# Reading a nanobody's interface with a peptidase M41 domain

The starting design is a 112-residue nanobody modelled against a mostly helical patch of a peptidase M41 domain-containing protein from Bradyrhizobium.

Target sequence: MSYSRSTAVHEAGHAVQAWALGVSVGALWVGTDGAGGGTKIGPNTHLTLLEQVAIWLSGAVAQEVFNCPGHDLSSFRDNVGVMELLEDHGVSEETEGPALRARASDLAAKTLTTHQAKVMAIADHLEQNGRLEASGFESLMRTP

Starting nanobody: EVQLVESGGGLVQAGGSLRLSCVASGIDMGKSLNAWYRQPPGNERDWVATILRRYTRYADSVKGRFTVSRDNAKNTLYLQMNSLEPEDTATYYCWDDDGQIWGQGTLVTVSS

Here is the predicted structure of the unmutated complex.
């Protein structure tokens, strides 16, 4: 059994984006044998729609920015999350969605690039251990 | 104890159909992301299909031939496989994302 680096980068992207927006981050995990992963993200409905979409898209953006492409379950879950979020806000996926997704992706790319070392530290831990608890995440984020 | 148990595998002729089941216990499958994977003999485990709520997605190689579905009352994930080809021969595994758990697998052999 092994932990995918592309999935680890994906989950690290979610965690760092949420953290940068002041949202609490719980445990992160990567599934075995090509299965997807997860990141526990705290309450974030106080954020703008753009920021919430940026958190959802930041996993895939991390994979793109750091050249760790993967096909995956995690991107499917994220896309479902964005679709439901847009629906709840009355935003048309077909007309307004592409521009909003592009702006959110740009926001995520800037954040993840700024915090590249933290993204990589989290991804390295997940690739090695498959899981990072909230306290371990907090420790890694305190490191300069 | 959390458990996923696949069933419904067997030997089938090319062009035939088969329905796989995956029964979950110890977890509620209905709010989780579930997936089917398969491992051809001597090869890596490959993704086949995913379901989350009303949304589904399929690997290109099975699109149009396989259908994933879930019966929440029975806590059971299904894979309906139609127009089977010898290349579909594999052990099929069920995955539950919330539980981070695999089933034991069920062998499907498609003969020409």
């Amino acid at each position: 059994m092994s932990y995918s680096r592309s999935t680890a980068v994906h989950e690290a992207g979610h965690a760092v984006q949420a953290w940068a927006l002041g949202v609490s981050v719980g445990a992160l995990w990567v599934g075995t044998d090509g299965a997807g992963g997860g990141t526990k993200i705290g309450p974030n409905t106080h954020l703008t729609l753009l920021e919430q979409v940026a958190i959802w898209l930041s996993g895939a953006v991390a994979q793109e920015v750091f050249n760790c492409p993967g096909h995956d379950l995690s991107s499917f879950r994220d896309n479902v999350g964005v679709m439901e979020l847009l629906e709840d806000h009355g935003v048309s996926e077909e007309t307004e969605g592409p521009a909003l997704r592009a702006r959110a992706s740009d926001l995520a790319a800037k954040t993840l690039t700024t915090h590249q070392a933290k993204v990589m530290a989290i991804a390295d831990h997940l690739e090695q251990n498959g899981r990072l608890e909230a306290s371990g995440f907090e420790s890694l984020m305190r490191t300069p | 104890e959390v458990q996923l148990v696949e069933s419904g595998g067997g030997l089938v002729q090319a062009g035939g159909s088969l329905r796989l089941s995956c029964v979950a216990s110890g977890i509620d499958m209905g709010k989780s992301l579930n997936a089917w994977y398969r491992q051809p003999p001597g090869n890596e485990r490959d993704w086949v299909a995913t379901i989350l709520r009303r949304y589904t997605r399929y690997a290109d190689s099975v699109k149009g031939r396989f259908t994933v579905s879930r019966d929440n009352a029975k806590n059971t994930l299904y894979l309906q496989m139609n127009s089977l080809e010898p290349e579909d021969t594999a052990t099929y595994y069920c995955w539950d994302d919330d539980g981070q758990i695999w089933g034991q697998g069920t062998l499907v052999t498609v003969s020409s």

Numbering runs sequentially along each chain, without an antibody scheme. Every structure and outcome here reflects a computed view of the interface, not a lab measurement.

The nanobody's Leu33 in CDR1 and Thr50, Leu52, Tyr55 and Arg57 in CDR2 cover a hydrophobic target surface formed by Leu73, Phe76, Val80 and Met83. Salt bridges flank it: binder Arg53 and Arg54 pair with target Glu84 and Glu87, while Asp97 and Asp98 in CDR3 pair with target Arg77. The binder's Tyr37, Trp95 and Trp102 meet a target loop around Gly34 and Ala35, and its Gln100 rests on target Trp29.

## 1. Y55L/T56V/W95Y

Q: Is there any binding benefit from Y55L/T56V/W95Y?

A: None. It's a predicted liability, so the starting design remains the running best. Tyr55 lies across target Phe76, Val80, Met83 and Glu84, and leucine keeps the hydrophobic partners but loses Glu84. Position 56 still grazes target Phe76, and position 95 still rests on target Ala35. The shorter reach at 55 may be the cost, though the mutations aren't separated.

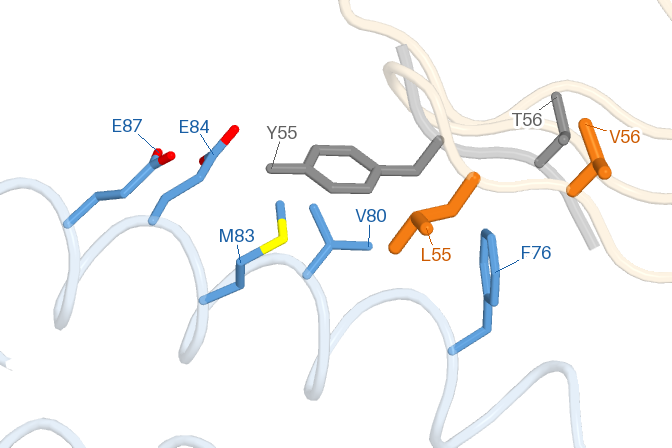
Y55L and T56V near target Phe76, Val80, Met83 and Glu84, with old side chains gray, new ones orange and target residues blue. In every panel, a dashed line is a polar contact in that particular model; some don't hold up in repeat predictions, and the text doesn't count them.

## 2. A35L/Y55K

Q: Does A35L/Y55K improve binding, or is it a liability?

A: It's a large predicted liability. Beforehand, the binder's Ala35 brushes target Leu73 and Tyr55 covers the hydrophobic helix face. The mutant can't be placed reliably, so its contacts are unknown. A charged lysine may suit that face poorly, and leucine may crowd alanine's small space.

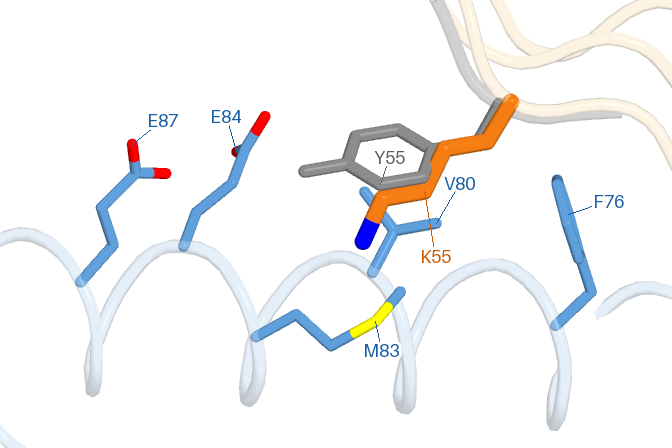
Y55K laid onto the earlier design's pose, beside target Phe76, Val80, Met83 and Glu84.

## 3. K31N/N34L

Q: Does the K31N/N34L mutant bind the target less well than the running best?

A: No, it's predicted to bind better, and it becomes the running best. Neither CDR1 position holds a consistent contact with the target before or after, so the contacts don't explain the gain. An effect on the loop's shape is one possibility.

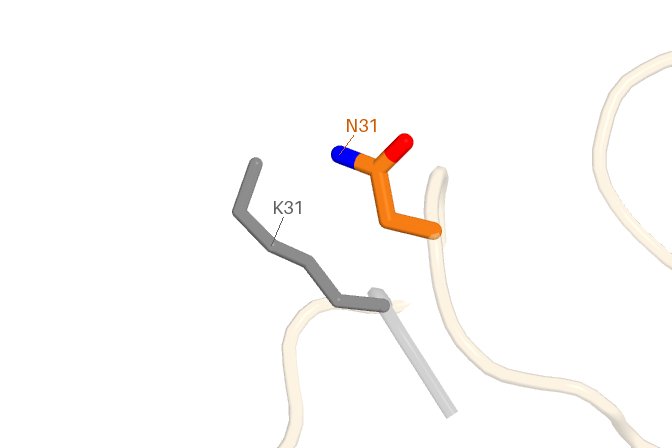
K31N, with no target residue close enough to draw.

## 4. L33G/T56L/W95Q

Q: Does L33G/T56L/W95Q weaken or strengthen binding?

A: It sharply weakens predicted binding. In the running best, Leu33 nestles against target Leu73, Phe76 and Arg77, and glycine gives all of that up. Gln95 only skims target Ala35, where tryptophan sits snugly, and position 56 stays at the fringe of target Phe76. Binder Thr50 also loses target Leu73. Stripping away so much nonpolar contact probably explains the drop.

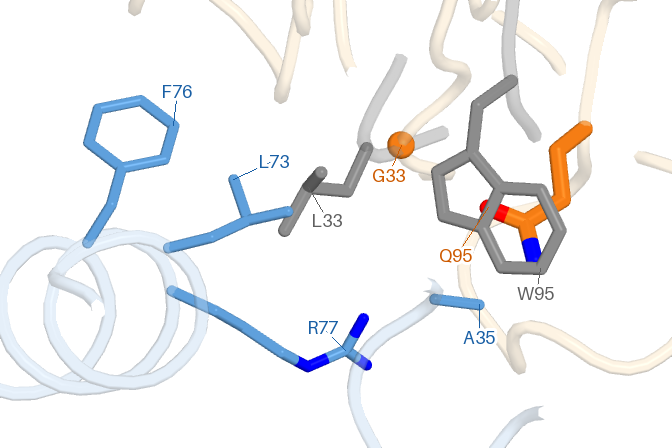
L33G and W95Q with target Ala35, Leu73, Phe76 and Arg77.

## 5. T50I/I51L/Q100L

Q: What happens to binding if T50I/I51L/Q100L goes in?

A: Predicted binding stays put, and the mutations aren't kept. Ile50 covers target Leu73 and Phe76 as threonine does, and Leu100 takes glutamine's place on target Trp29. Position 51 loses a faint touch on target Phe76, while binder Arg57 gains a salt bridge to target Asp72. The main contacts survive, which fits an even result.

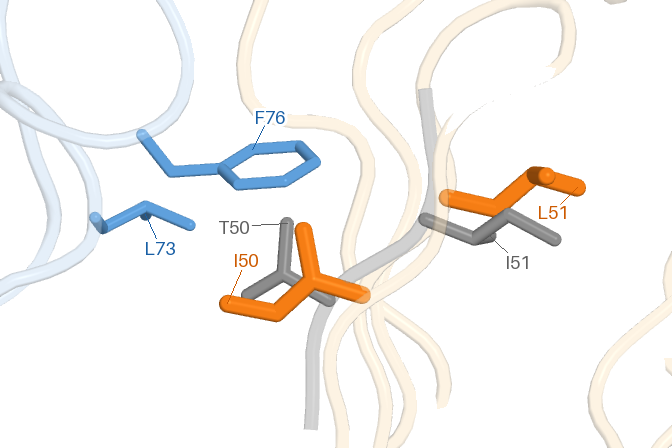
T50I and I51L with target Leu73 and Phe76.

## 6. I51T/R54I/R57T

Q: Does I51T/R54I/R57T bring any binding benefit?

A: None is predicted. It's a liability. Isoleucine at 54 can't replace arginine's salt bridge to target Glu87 and finds no lasting partner. Thr57 still meets target Phe76, which position 51 continues to graze. The lost charge pair is a plausible cause, although a polar threonine at 51 could also unsettle CDR2.

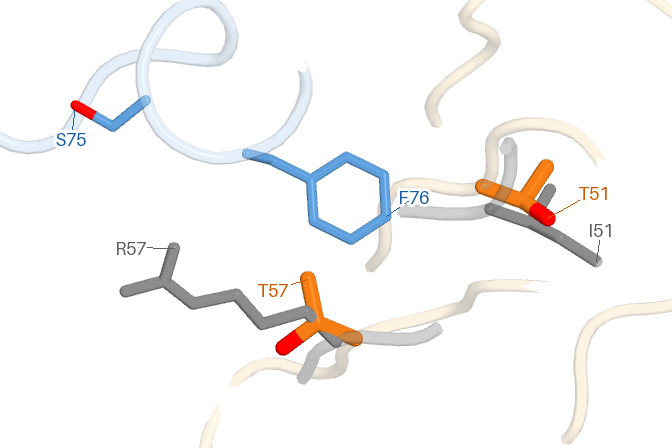
R57T and I51T with target Ser75 and Phe76.

## 7. T50I/Y55D

Q: Is T50I/Y55D an improvement or a liability for binding?

A: It's a liability in the prediction. Ile50 keeps target Leu73 and Phe76. Asp55 retains target Phe76 and Val80, but loses Met83 and brings a negative charge close to Glu84. Since T50I is part of the neutral mutant 5, suspicion falls on aspartate's small size and charge repulsion.

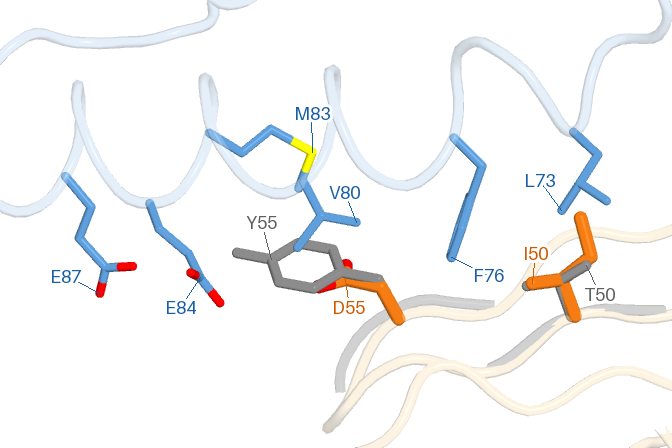
Y55D and T50I with target Leu73, Phe76, Val80, Met83 and Glu84.

## 8. L33E/R57F/Q100N

Q: Does the L33E/R57F/Q100N mutant bind less well than the running best?

A: Yes, it's predicted to bind far less well. In the running best, Leu33 touches target Leu73, Phe76 and Arg77, Arg57 leans on target Phe76, and Gln100 meets target Trp29. No trustworthy arrangement emerges for the mutant. Burying glutamate beside hydrophobic residues could be costly even with Arg77 nearby, but there are no new contacts to confirm that.

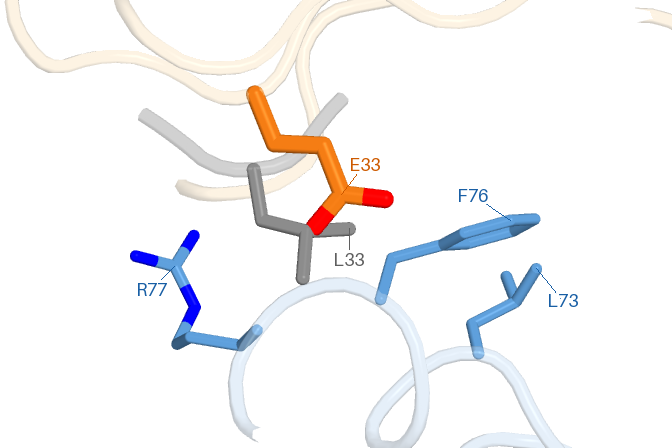
L33E with target Leu73, Phe76 and Arg77.

## 9. M29L/T50V/R54K

Q: Does M29L/T50V/R54K weaken or strengthen binding to the target?

A: It strengthens modelled binding, and these mutations join K31N/N34L in the running best. Val50 sits on target Leu73 and Phe76 as threonine does, but has a methyl in place of the hydroxyl, which may better suit those nonpolar neighbors. Lys54 preserves the salt bridge to target Glu87, and position 29 still has no regular target partner.

Binder Tyr37 also recovers a hydrogen bond to the backbone of target Gly34, present in the starting design but missing from mutant 3. No single mutation can take the credit.

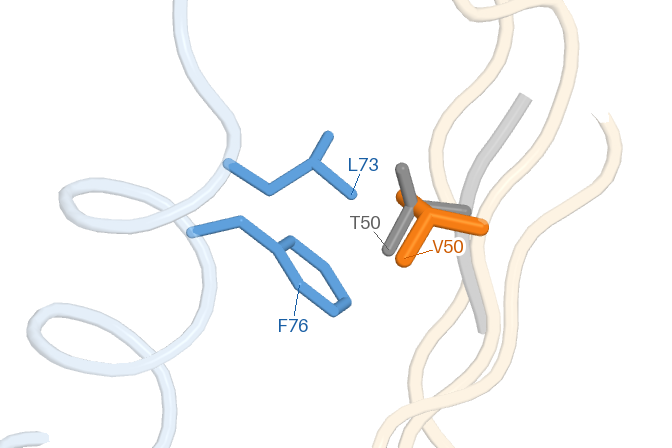
T50V with target Leu73 and Phe76.

## 10. S32L/V50T/R57K

Q: Suppose S32L/V50T/R57K is introduced. What happens to binding?

A: Predicted binding decreases. Thr50 still meets target Leu73 and Phe76, Lys57 stays on Phe76, and position 32 remains without a stable contact. Binder Tyr37, however, loses its hydrogen bond to target Gly34. This mirrors mutant 9 and hints that valine is preferable at 50, though both comparisons include other mutations.

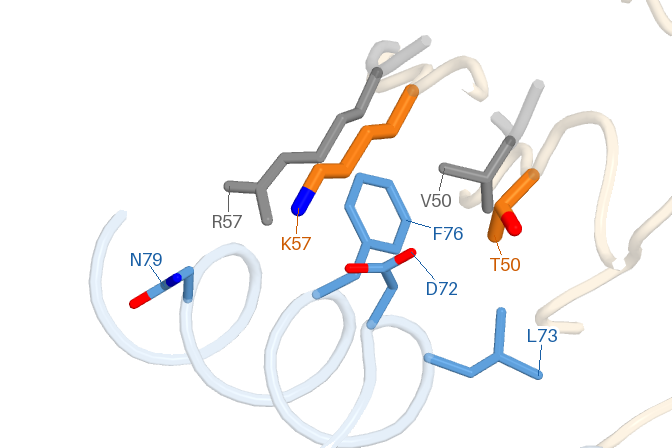
V50T and R57K with target Asp72, Leu73, Phe76 and Asn79.

## 11. D28T/R57K

Q: Any binding benefit from D28T/R57K?

A: No predicted benefit and no harm, so the running best stands. Position 28 doesn't engage the target in either form. Lys57 keeps arginine's contact with target Phe76 and adds a salt bridge to target Asp72, without a net gain. Lysine seems tolerated here, which points toward S32L or V50T as the trouble in mutant 10.

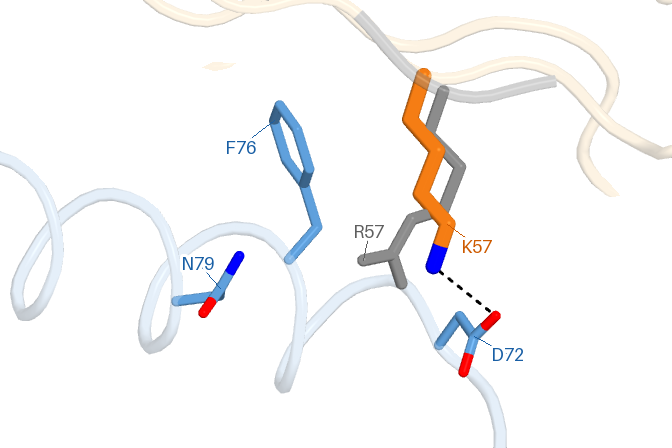
R57K with target Asp72, Phe76 and Asn79.

## 12. I51F/Y55I

Q: Does I51F/Y55I improve binding, or is it a liability?

A: It's computed to be a severe liability. Like leucine earlier, Ile55 holds target Phe76, Val80 and Met83 but loses Glu84. Phe51 only brushes target Phe76, as isoleucine does. Hydrophobicity alone may not replace tyrosine's broad ring, and extra bulk at 51 might distort the loop. The contacts don't fully explain so large a drop.

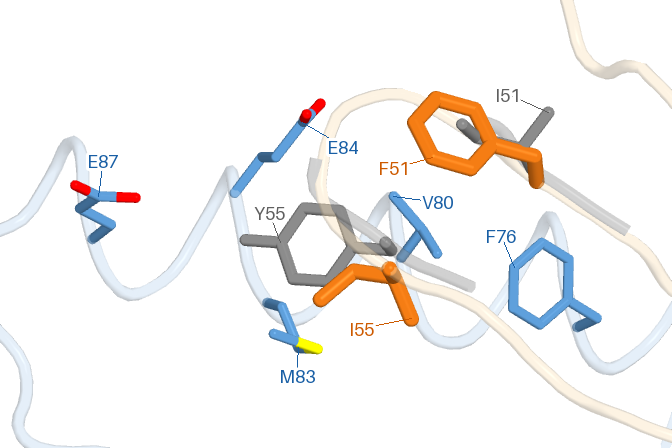
Y55I and I51F with target Phe76, Val80, Met83 and Glu84.

## 13. R53K/W95Y

Q: Does the R53K/W95Y mutant bind less well than the running best?

A: No, it's expected to bind about as well, and it isn't carried forward. Lys53 keeps the salt bridge to target Glu84 and also lies against that residue. Tyr95 replaces tryptophan on target Ala35. Conserving charge and aromatic character seems sufficient, which makes W95Y a less likely culprit in mutant 1.

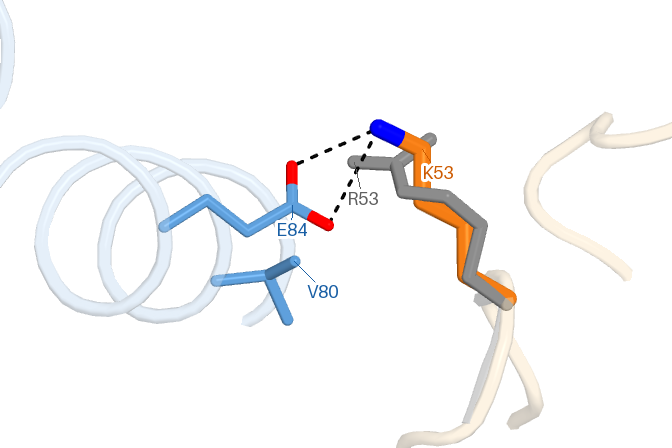
R53K with target Val80 and Glu84.

## 14. Y55S/D98N

Q: Is binding weakened or strengthened by Y55S/D98N?

A: It's predicted to weaken greatly. Little Ser55 reaches target Phe76 and Val80 but gives up Met83 and Glu84. Uncharged Asn98 trades the salt bridge with target Arg77 for a glancing touch, and binder Tyr37 loses its bond to target Gly34. These losses in separate parts of the interface probably add up.

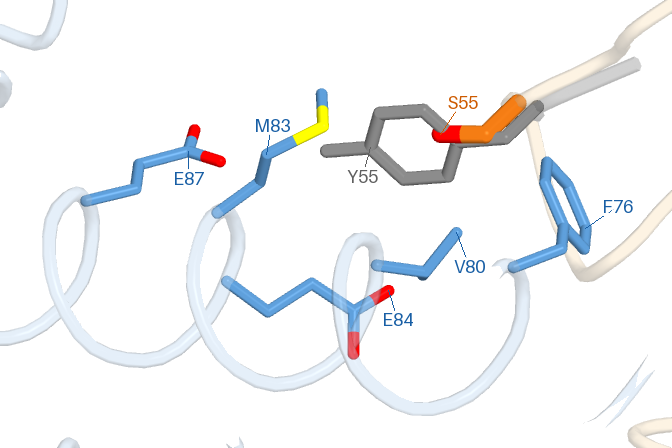
Y55S with target Phe76, Val80, Met83 and Glu84.

## 15. R53W/K54Y

Q: What happens to binding on introducing R53W/K54Y?

A: Computed binding decreases. The salt bridges to target Glu84 and Glu87 disappear. Trp53 instead lies on target Val80 and Glu84, while Tyr54 scarcely reaches Glu84. Elsewhere, binder Trp47 gains contact with target Asp72, and binder Tyr55 forms a hydrogen bond to target Glu84. These additions apparently can't make up for removing positive charge beside an acidic patch.

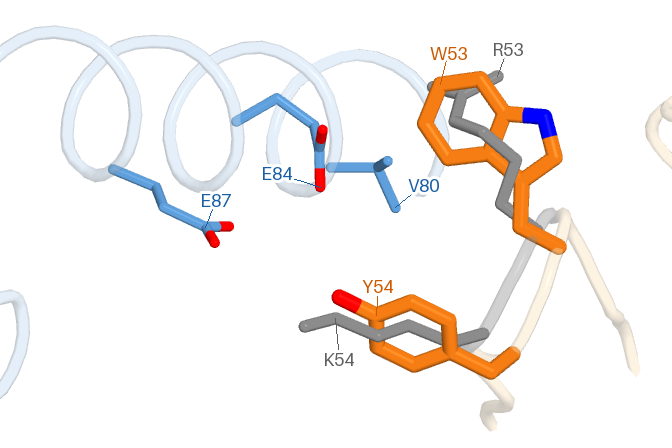
R53W and K54Y with target Val80, Glu84 and Glu87.

## 16. L33F/I51V

Q: Is there a binding benefit from L33F/I51V?

A: None. It's a predicted liability. Leu33 now touches target Phe76 and Arg77, and phenylalanine extends that to Leu73. Position 51 stays in marginal contact with target Phe76. The contacts don't account for the decline, though the rigid ring may fit awkwardly or the smaller valine may support CDR2 less well.

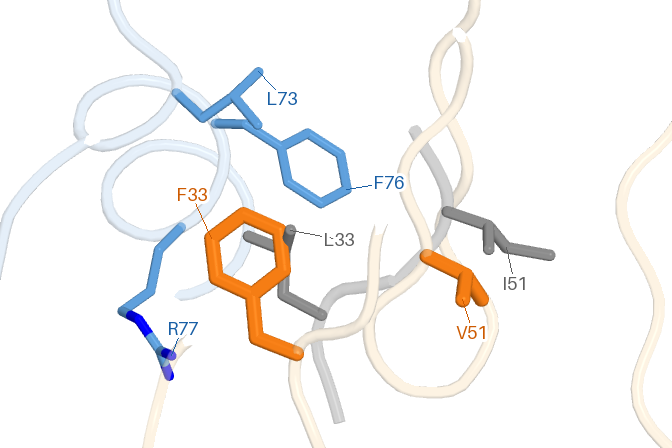
L33F and I51V with target Leu73, Phe76 and Arg77.

## What this target wants from a binder

The overall best is mutant 9, which carries M29L/K31N/N34L/T50V/R54K relative to the start. Its predicted binding is far better than the starting design's, with moderate confidence in the modelled interface.

Final nanobody: EVQLVESGGGLVQAGGSLRLSCVASGIDLGNSLLAWYRQPPGNERDWVAVILRKYTRYADSVKGRFTVSRDNAKNTLYLQMNSLEPEDTATYYCWDDDGQIWGQGTLVTVSS

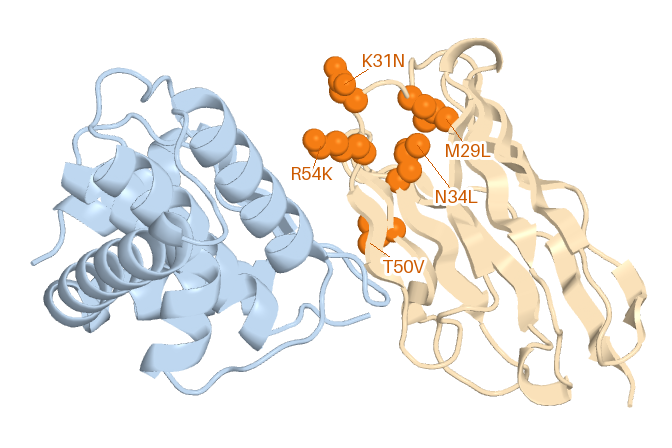
The final complex, with the target pale blue, the binder pale orange and side chains that differ from the start as orange spheres.

The predictions favor close nonpolar cover over target Leu73, Phe76, Val80 and Met83, supplied largely by the binder's Leu33, Val50, Leu52 and Tyr55. Every mutant replacing Leu33 or Tyr55 fares worse, though always with other mutations alongside. Leu52 is never varied.

Around that core, they favor complementary charges: arginine or lysine at binder positions 53 and 54 for target Glu84 and Glu87, and aspartate at 98, beside the untested Asp97, for target Arg77. Either arginine or lysine appears to serve at binder position 57, and either tryptophan or tyrosine at 95, against target Ala35. The binder's Leu29, Asn31 and Leu34 come with predicted gains despite lacking regular target contacts.

The predictions argue against small, charged or aliphatic replacements for Tyr55, against glycine, glutamate or phenylalanine at 33, and against trading the flanking salt bridges for uncharged side chains, even when new contacts appear in their place.